The target was a DUF7344 domain-containing protein from Halomicroarcula laminariae, possibly a single domain of it: MTDQAIGYGPLFSVLAHPRRRALVVLLAIAPEGSLDLATAAHVLAVLEDGSGVSTKQVRNVRTSLKRSHQAPLQTADIVEYGTSRLERGPRFGAAVRAIAHAAEKPQTQQ

The starting binder was a nanobody (VHH) of 113 residues: EVQLVESGGGVVQPGGSLRLSCVASRINFRLSLMAWYRQTPGNQRDWLATILFMDITGYADSVKGRFTVSRDNAKNTVYLQMNSLRPEDTALYYCRDELDGYWGQGTLVTVSS

Backbone model:
Amino acid sequence: MTDQAIGYGPLFSVLAHPRRRALVVLLAIAPEGSLDLATAAHVLAVLEDGSGVSTKQVRNVRTSLKRSHQAPLQTADIVEYGTSRLERGPRFGAAVRAIAHAAEKPQTQQ
Amino acid sequence: EVQLVESGGGVVQPGGSLRLSCVASRINFRLSLMAWYRQTPGNQRDWLATILFMDITGYADSVKGRFTVSRDNAKNTVYLQMNSLRPEDTALYYCRDELDGYWGQGTLVTVSS
Repeated sequence: MTDQAIGYGPLFSVLAHPRRRALVVLLAIAPEGSLDLATAAHVLAVLEDGSGVSTKQVRNVRTSLKRSHQAPLQTADIVEYGTSRLERGPRFGAAVRAIAHAAEKPQTQQ
Repeated sequence: EVQLVESGGGVVQPGGSLRLSCVASRINFRLSLMAWYRQTPGNQRDWLATILFMDITGYADSVKGRFTVSRDNAKNTVYLQMNSLRPEDTALYYCRDELDGYWGQGTLVTVSS
């Protein structure tokens, strides 16, 4: 309904990638809706690989955030990329709601 | 028509505790991103804590370890448990629906001897 805004098809496509969903969640709880890219890369690497994350793994995630995820997230207006910081985009709210809906209803209506 | 109503404010001594409540109406509360802010006269509202689905939370450094945000989806209520209160925590406390930008009217917390 209200969280099923027009154009949610591209939103679901972009959010199919688990790293993008995790980034949205991190940005949702970040102070003032802003998150340092290096910090985001480190936290995501820990979430994905568990204990003992290496400098190389963090660097790979940081590179991926810029090369693989920036264009989809920016084009969908979910995340705004600055030089070193990530900010919430105009459709961030729709993205959060889509993720929340999927997380709370794993059963038949997904 | 969306309403956010804070309660639980009051006067408490330093080191004391209070629990604030914010009841939300006419929103899809289960899917909401709820936050607590506070404001002192002449200053901007300062973010304190945010709670998302599945009780995923974040805190400002100034309150981390002392304040706990929680939610009860059955009651459409978000809570702020405030422990080890200090005089500098004296402020008007607001809840906010972060995704749609709605604010409550606030509840006053005074920490004084």

The site was a largely helical, nonpolar surface formed by two stretches of the target. With residues numbered sequentially along each chain, rather than by an antibody scheme, one stretch ran from Val25 to the loop residue Pro31. It met the nanobody's Leu33 in CDR1, Trp47 in the framework, and Thr50, Leu52 and Ile56 in CDR2. The other, a helical segment beginning around Gly93, met the nanobody's Leu31 in CDR1, Phe53 in CDR2, and Leu99 and Asp100 in CDR3.

All structures and outcomes here came from computer prediction, and none was measured in an assay. Each round made one substitution in the nanobody and compared the result with the baseline, the best design up to that point.

The first round made D100A in CDR3, and predicted affinity fell sharply. Asp100 had formed a salt bridge with the target's Arg97, whereas the alanine variant could not be placed on the target with confidence. A methyl group offers an arginine neither charge nor hydrogen bonds, so the ion pair was probably an important anchor.

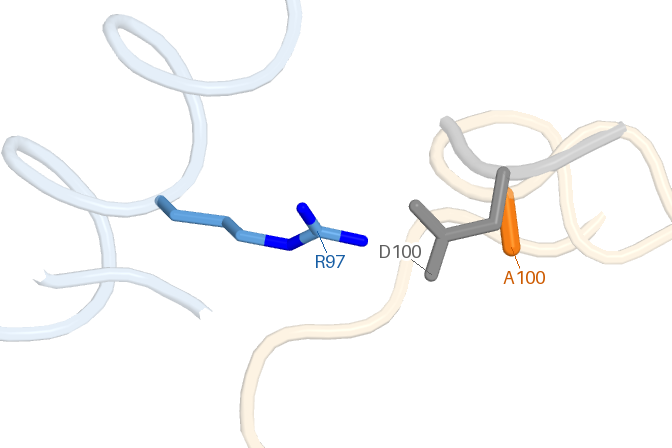
D100A laid onto the earlier design's pose near the target's Arg97, with the old side chain gray, the new one orange and target residues blue. The close-ups each come from a single predicted structure, whose polar contacts are dashed; the description keeps to bonds found in a majority of the models.

Next door in CDR3, L99D was predicted to diminish binding severely. Leu99 had rested against the target's Gly93, Val96 and Arg97, and with aspartate there was no reliable binding arrangement. A nearby arginine does not make every position suitable for an acid: this one likely needed nonpolar contact, and a carboxylate is costly to pull out of water.

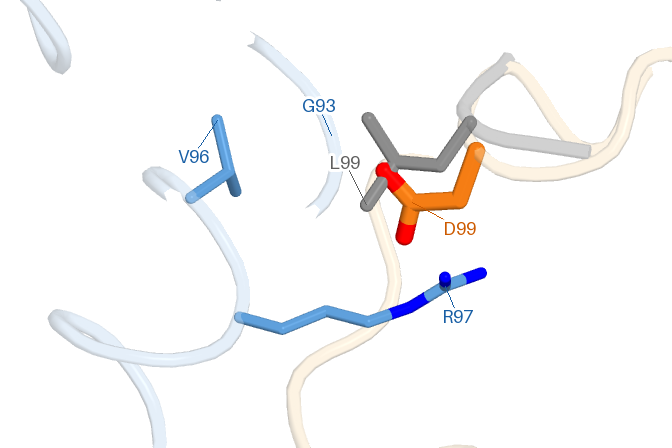
L99D laid onto the earlier design's pose, with the target's Gly93, Val96 and Arg97.

With G58Y in CDR2, the modelled interaction got much weaker. Gly58 had only grazed the target's Ile29, and the tyrosine variant had no trustworthy placement. A glycine can mark space available for a side chain, but this space may have been too tight for an aromatic ring.

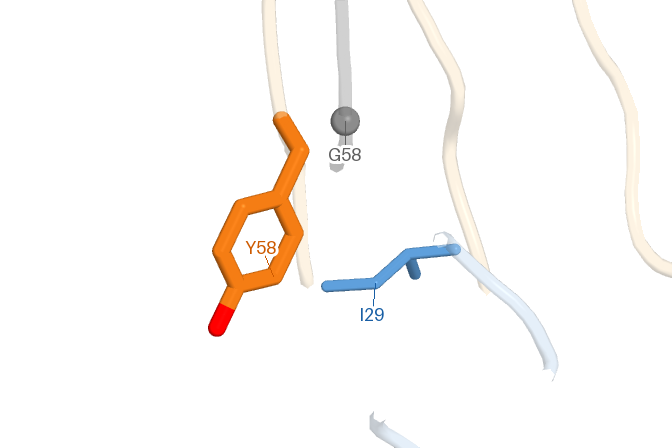
G58Y beside the target's Ile29.

L52Y, also in CDR2, lowered predicted affinity. Leu52 had lain against the target's Val25. Tyrosine kept that contact, reached Val96 and Ala100 on the other helical stretch, and formed a hydrogen bond to the Val96 backbone. These added contacts did not explain the decline, though a rigid ring may have fitted between the helices less comfortably than leucine.

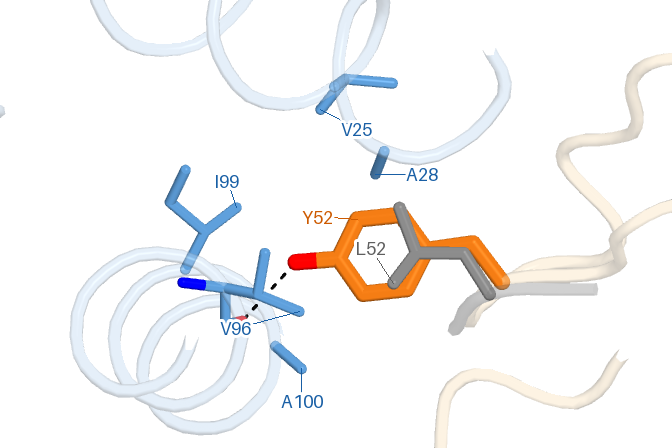
L52Y among the target's Val25, Ala28, Val96, Ile99 and Ala100.

G58F brought a steep fall in predicted affinity. The glancing contact of CDR2's Gly58 with the target's Ile29 again gave way to an uncertain complex. Phenylalanine is tyrosine without the hydroxyl, so the matching outcomes pointed to the bulky ring as the likely problem.

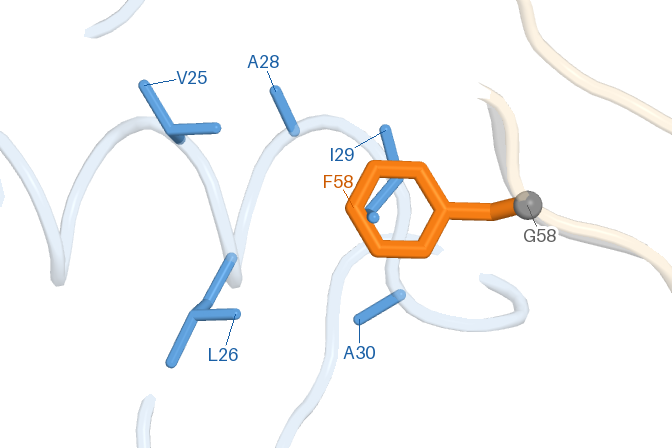
G58F laid onto the earlier design's pose, with the target's Val25, Leu26, Ala28, Ile29 and Ala30.

T50L in CDR2 greatly weakened the modelled interaction. Thr50 had sat against the target's Ile29, but the leucine variant could not be positioned reliably. Although leucine might seem a natural partner for isoleucine, it is longer than threonine and branches farther from the backbone, which may have crowded a close fit.

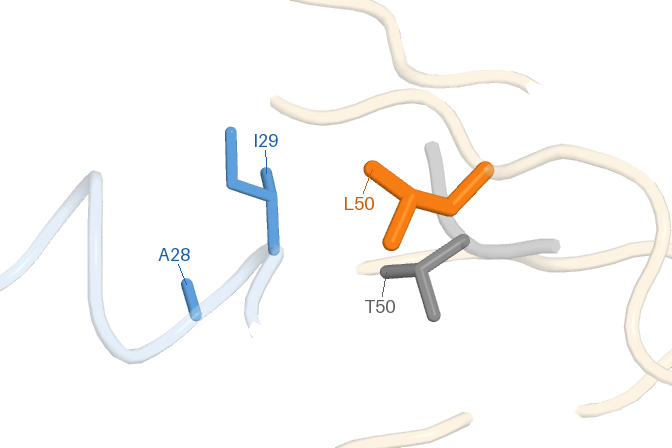
T50L next to the target's Ala28 and Ile29.

In CDR1, R30G was predicted to diminish binding. Arg30 had made only marginal contact with the target's Glu104, and glycine made no persistent contact at all. Opposite charges attract even without tight packing, so the arginine may have contributed more than its light touch suggested. Glycine could also have loosened the loop.

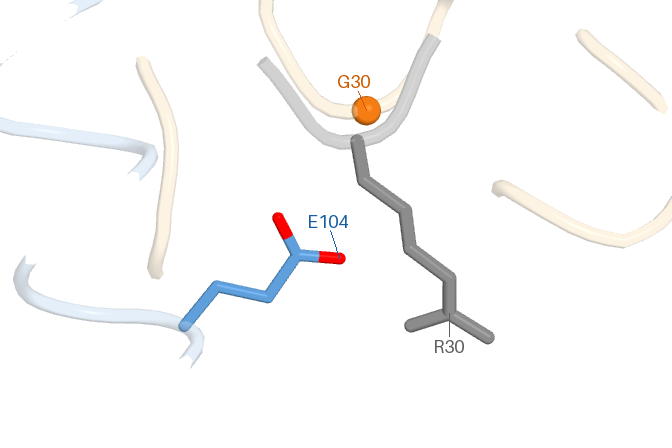
R30G near the target's Glu104.

Predicted affinity dropped heavily with L52S. CDR2's Leu52 had covered the target's Val25, while the serine variant found no dependable position on the target. A small, polar side chain probably left this hydrophobic patch poorly filled.

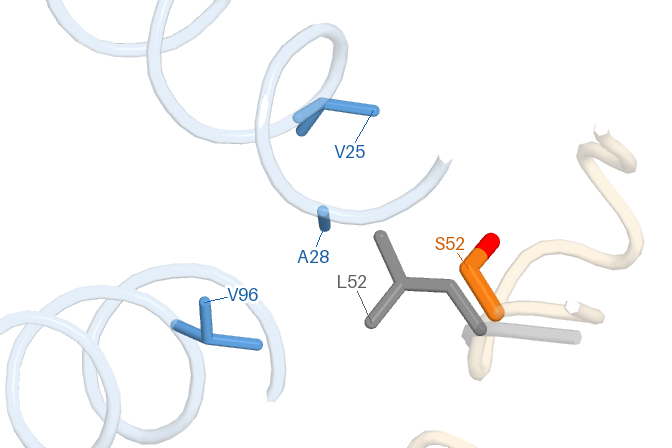
L52S with the target's Val25, Ala28 and Val96.

M54G in CDR2 left predicted affinity about the same. Met54 had just brushed the target's Ala103, and glycine kept no steady contact. Since a whole side chain could go with so little effect, the methionine seemed to contribute little in this baseline. Even so, an even result did not replace the baseline.

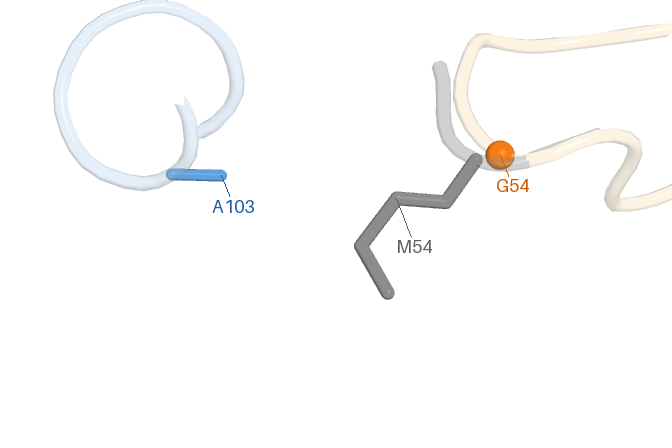
M54G near the target's Ala103.

The modelled interaction got weaker with L52V. At this CDR2 position, leucine had touched the target's Val25, whereas the shorter valine touched Ala28 instead. Staying nonpolar was less damaging than switching to serine, but the tyrosine, serine and valine results together suggested that leucine's length and shape mattered as well.

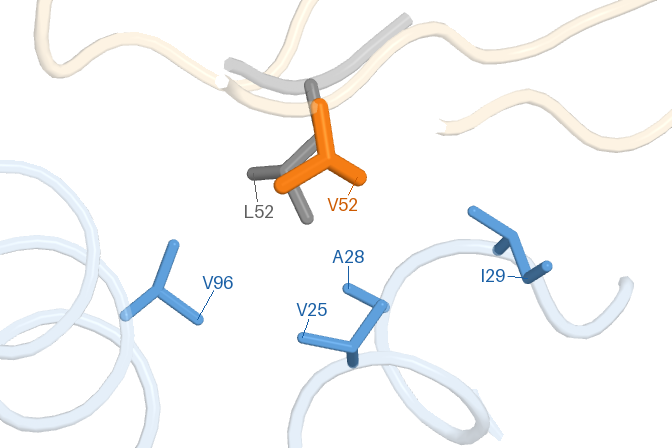
L52V among the target's Val25, Ala28, Ile29 and Val96.

L31Y in CDR1 made no appreciable difference to predicted binding. Tyrosine preserved leucine's contacts with the target's Ala100 and His101 and added a hydrogen bond to Glu104. A hydrogen bond near the surface often just replaces one to water, which might explain the lack of gain. Leu31 stayed.

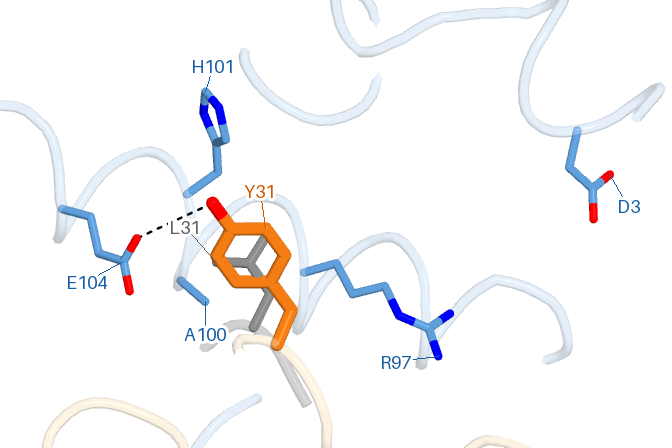
L31Y with the target's Asp3, Arg97, Ala100, His101 and Glu104.

S32I, the neighbouring CDR1 substitution, was predicted to boost binding. Ser32 had made no lasting contact with the target. Isoleucine settled against the target's Ala100, while the nanobody's Leu31 lost its own contact with that residue. Alanine's small side chain leaves room for a partner to approach a helix, and isoleucine probably covered this nonpolar spot more effectively. S32I was carried forward into the baseline.

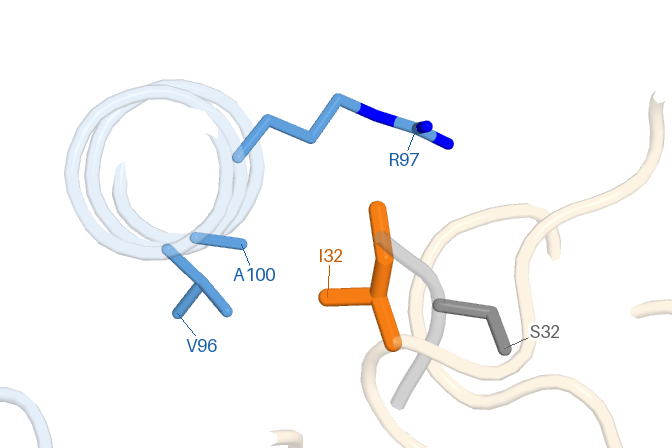
S32I facing the target's Val96, Arg97 and Ala100.

Against this new baseline, I56S in CDR2 left the modelled interaction essentially unchanged. Ile56 had touched the target's Val25 and Ile29, and serine retained only Ile29. Contact with Val25 therefore seemed dispensable from this position, perhaps because the nanobody's Leu52 also covered it. Ile56 was kept.

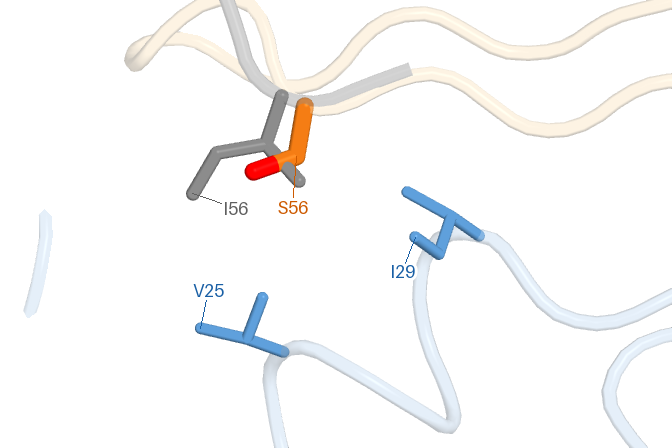
I56S beside the target's Val25 and Ile29.

With G58N in CDR2, predicted affinity rose. Where glycine had only skimmed the target's Ile29, asparagine lay against it and formed a hydrogen bond to its backbone. Elsewhere, the nanobody's Leu52 gained contact with Ile29, and Met54 came to rest on the target's Ala103. Unlike the aromatic rings tried here, a compact amide was apparently small enough to fit and able to pair with an available backbone group. G58N joined S32I in the baseline.

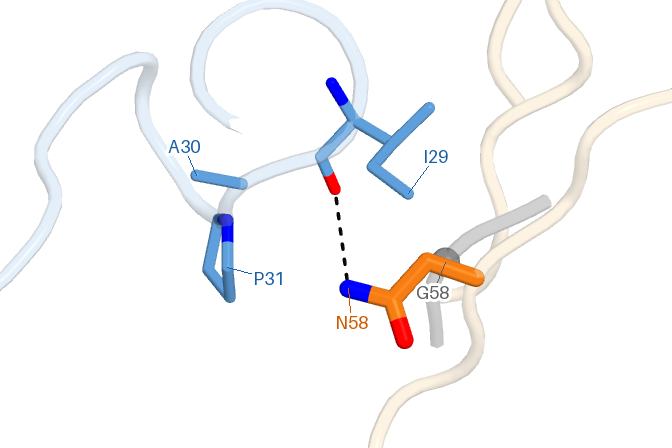
G58N with the target's Ile29, Ala30 and Pro31.

F29Y in CDR1 had no clear effect on predicted affinity. Neither the nanobody's Phe29 nor its tyrosine replacement made sustained contact with the target, so the extra hydroxyl presumably had no partner across the interface. The substitution was not retained.

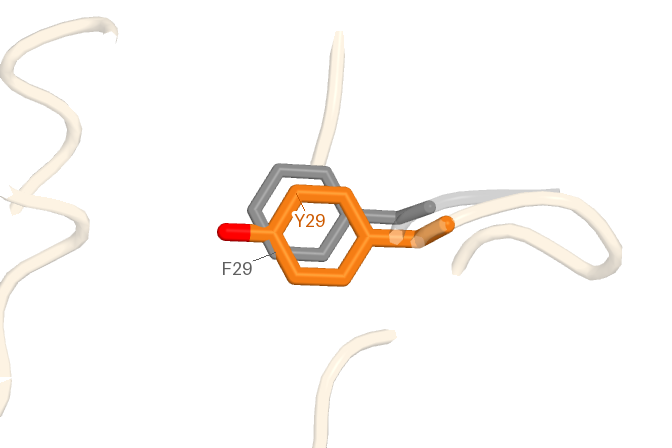
F29Y, with no target residue close enough to be drawn.

I56W in CDR2 made the modelled interaction far weaker. Tryptophan kept isoleucine's contacts with the target's Val25 and Ile29 and extended to its Leu26 and Leu47. However, the nanobody's Leu52 lost contact with the target's Ala28, and Met54 with Ala103. The large ring may have pushed the rest of CDR2 out of place. Given the even result with serine, this position appeared to tolerate shrinking much better than growing.

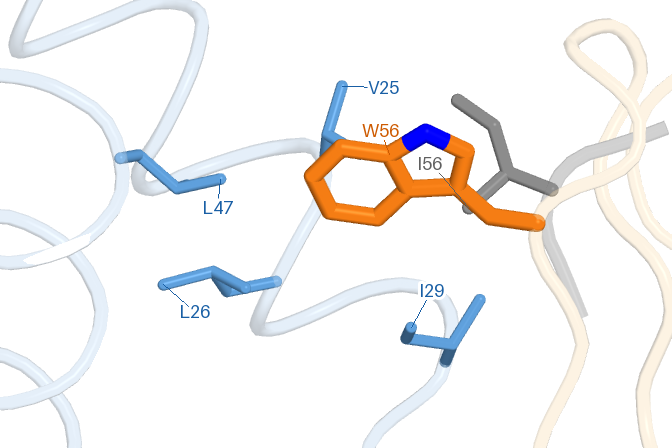
I56W against the target's Val25, Leu26, Ile29 and Leu47.

Predicted affinity fell with R30I in CDR1. In this baseline Arg30 formed a salt bridge with the target's Glu104, and isoleucine had no stable contact. Both glycine and a sizeable hydrophobic residue had now fallen short here, which suggested that arginine's positive charge and reach were what counted.

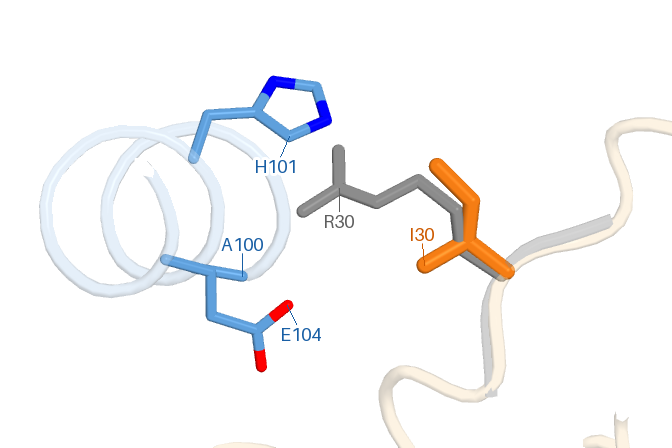
R30I near the target's Ala100, His101 and Glu104.

L99S in CDR3 was predicted to diminish binding. Leu99 had pressed against the target's Val96 and Arg97, whereas serine made only faint contact with Gly93 and Arg97. The nanobody's Glu98 gained a salt bridge with Arg88 on a target strand, but Met54 lost its contact with the target's Ala103. As with aspartate, the likely cost was the loss of leucine's nonpolar surface, and the new ion pair did not make up for it.

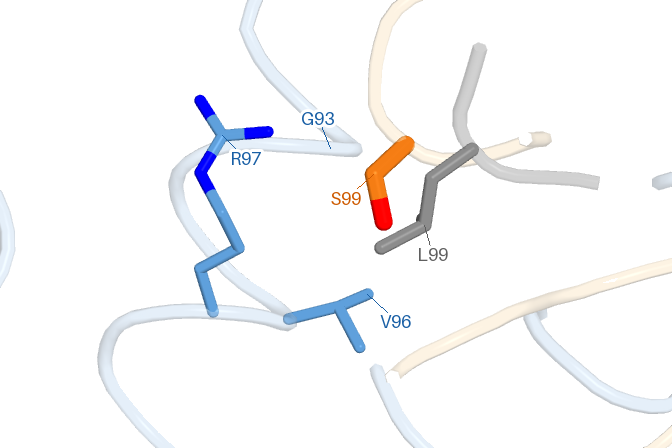
L99S with the target's Gly93, Val96 and Arg97.

The best design overall carried S32I and G58N: EVQLVESGGGVVQPGGSLRLSCVASRINFRLILMAWYRQTPGNQRDWLATILFMDITNYADSVKGRFTVSRDNAKNTVYLQMNSLRPEDTALYYCRDELDGYWGQGTLVTVSS

Its predicted binding was far stronger than that of the starting nanobody, although the modelled interface was only moderately confident.

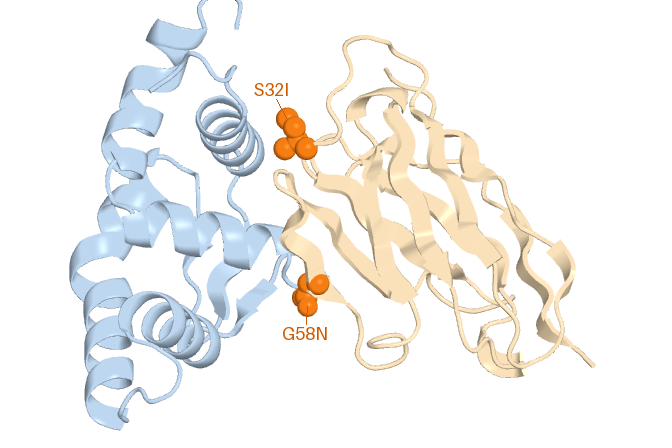
The whole final complex, with the target pale blue, the nanobody pale orange and the side chains that differ from the start as orange spheres.

Taken together, the predictions favored a closely fitted nonpolar core flanked by complementary charges. In the nanobody's CDR2, leucine was preferred at 52, facing the target's Val25, Ala28 and Ile29, and threonine was preferred to leucine at 50. Position 58 favored a compact amide that could hydrogen bond to the backbone of the target's Ile29. On the other helical stretch, the predictions favored aliphatic side chains: the nanobody's Ile32 against the target's Arg97 and Ala100, and its Leu99 against Val96 and Arg97. They also favored an acid at nanobody position 100 for the target's Arg97, and an arginine at 30 for its Glu104.

The nanobody's Leu33, Trp47, Phe53 and Arg71 also contacted the target in the final model, but were never varied, so their importance remained untested. The substitutions tried at nanobody positions 29, 31 and 54 changed little, as did serine at 56. The predictions argued against large rings at 52, 56 and 58, small or polar replacements for the leucines at 52 and 99, and removal of the charge at 30 or 100. They favored adding modest side chains where contact was slight or absent, while leaving the existing packing and salt bridges intact.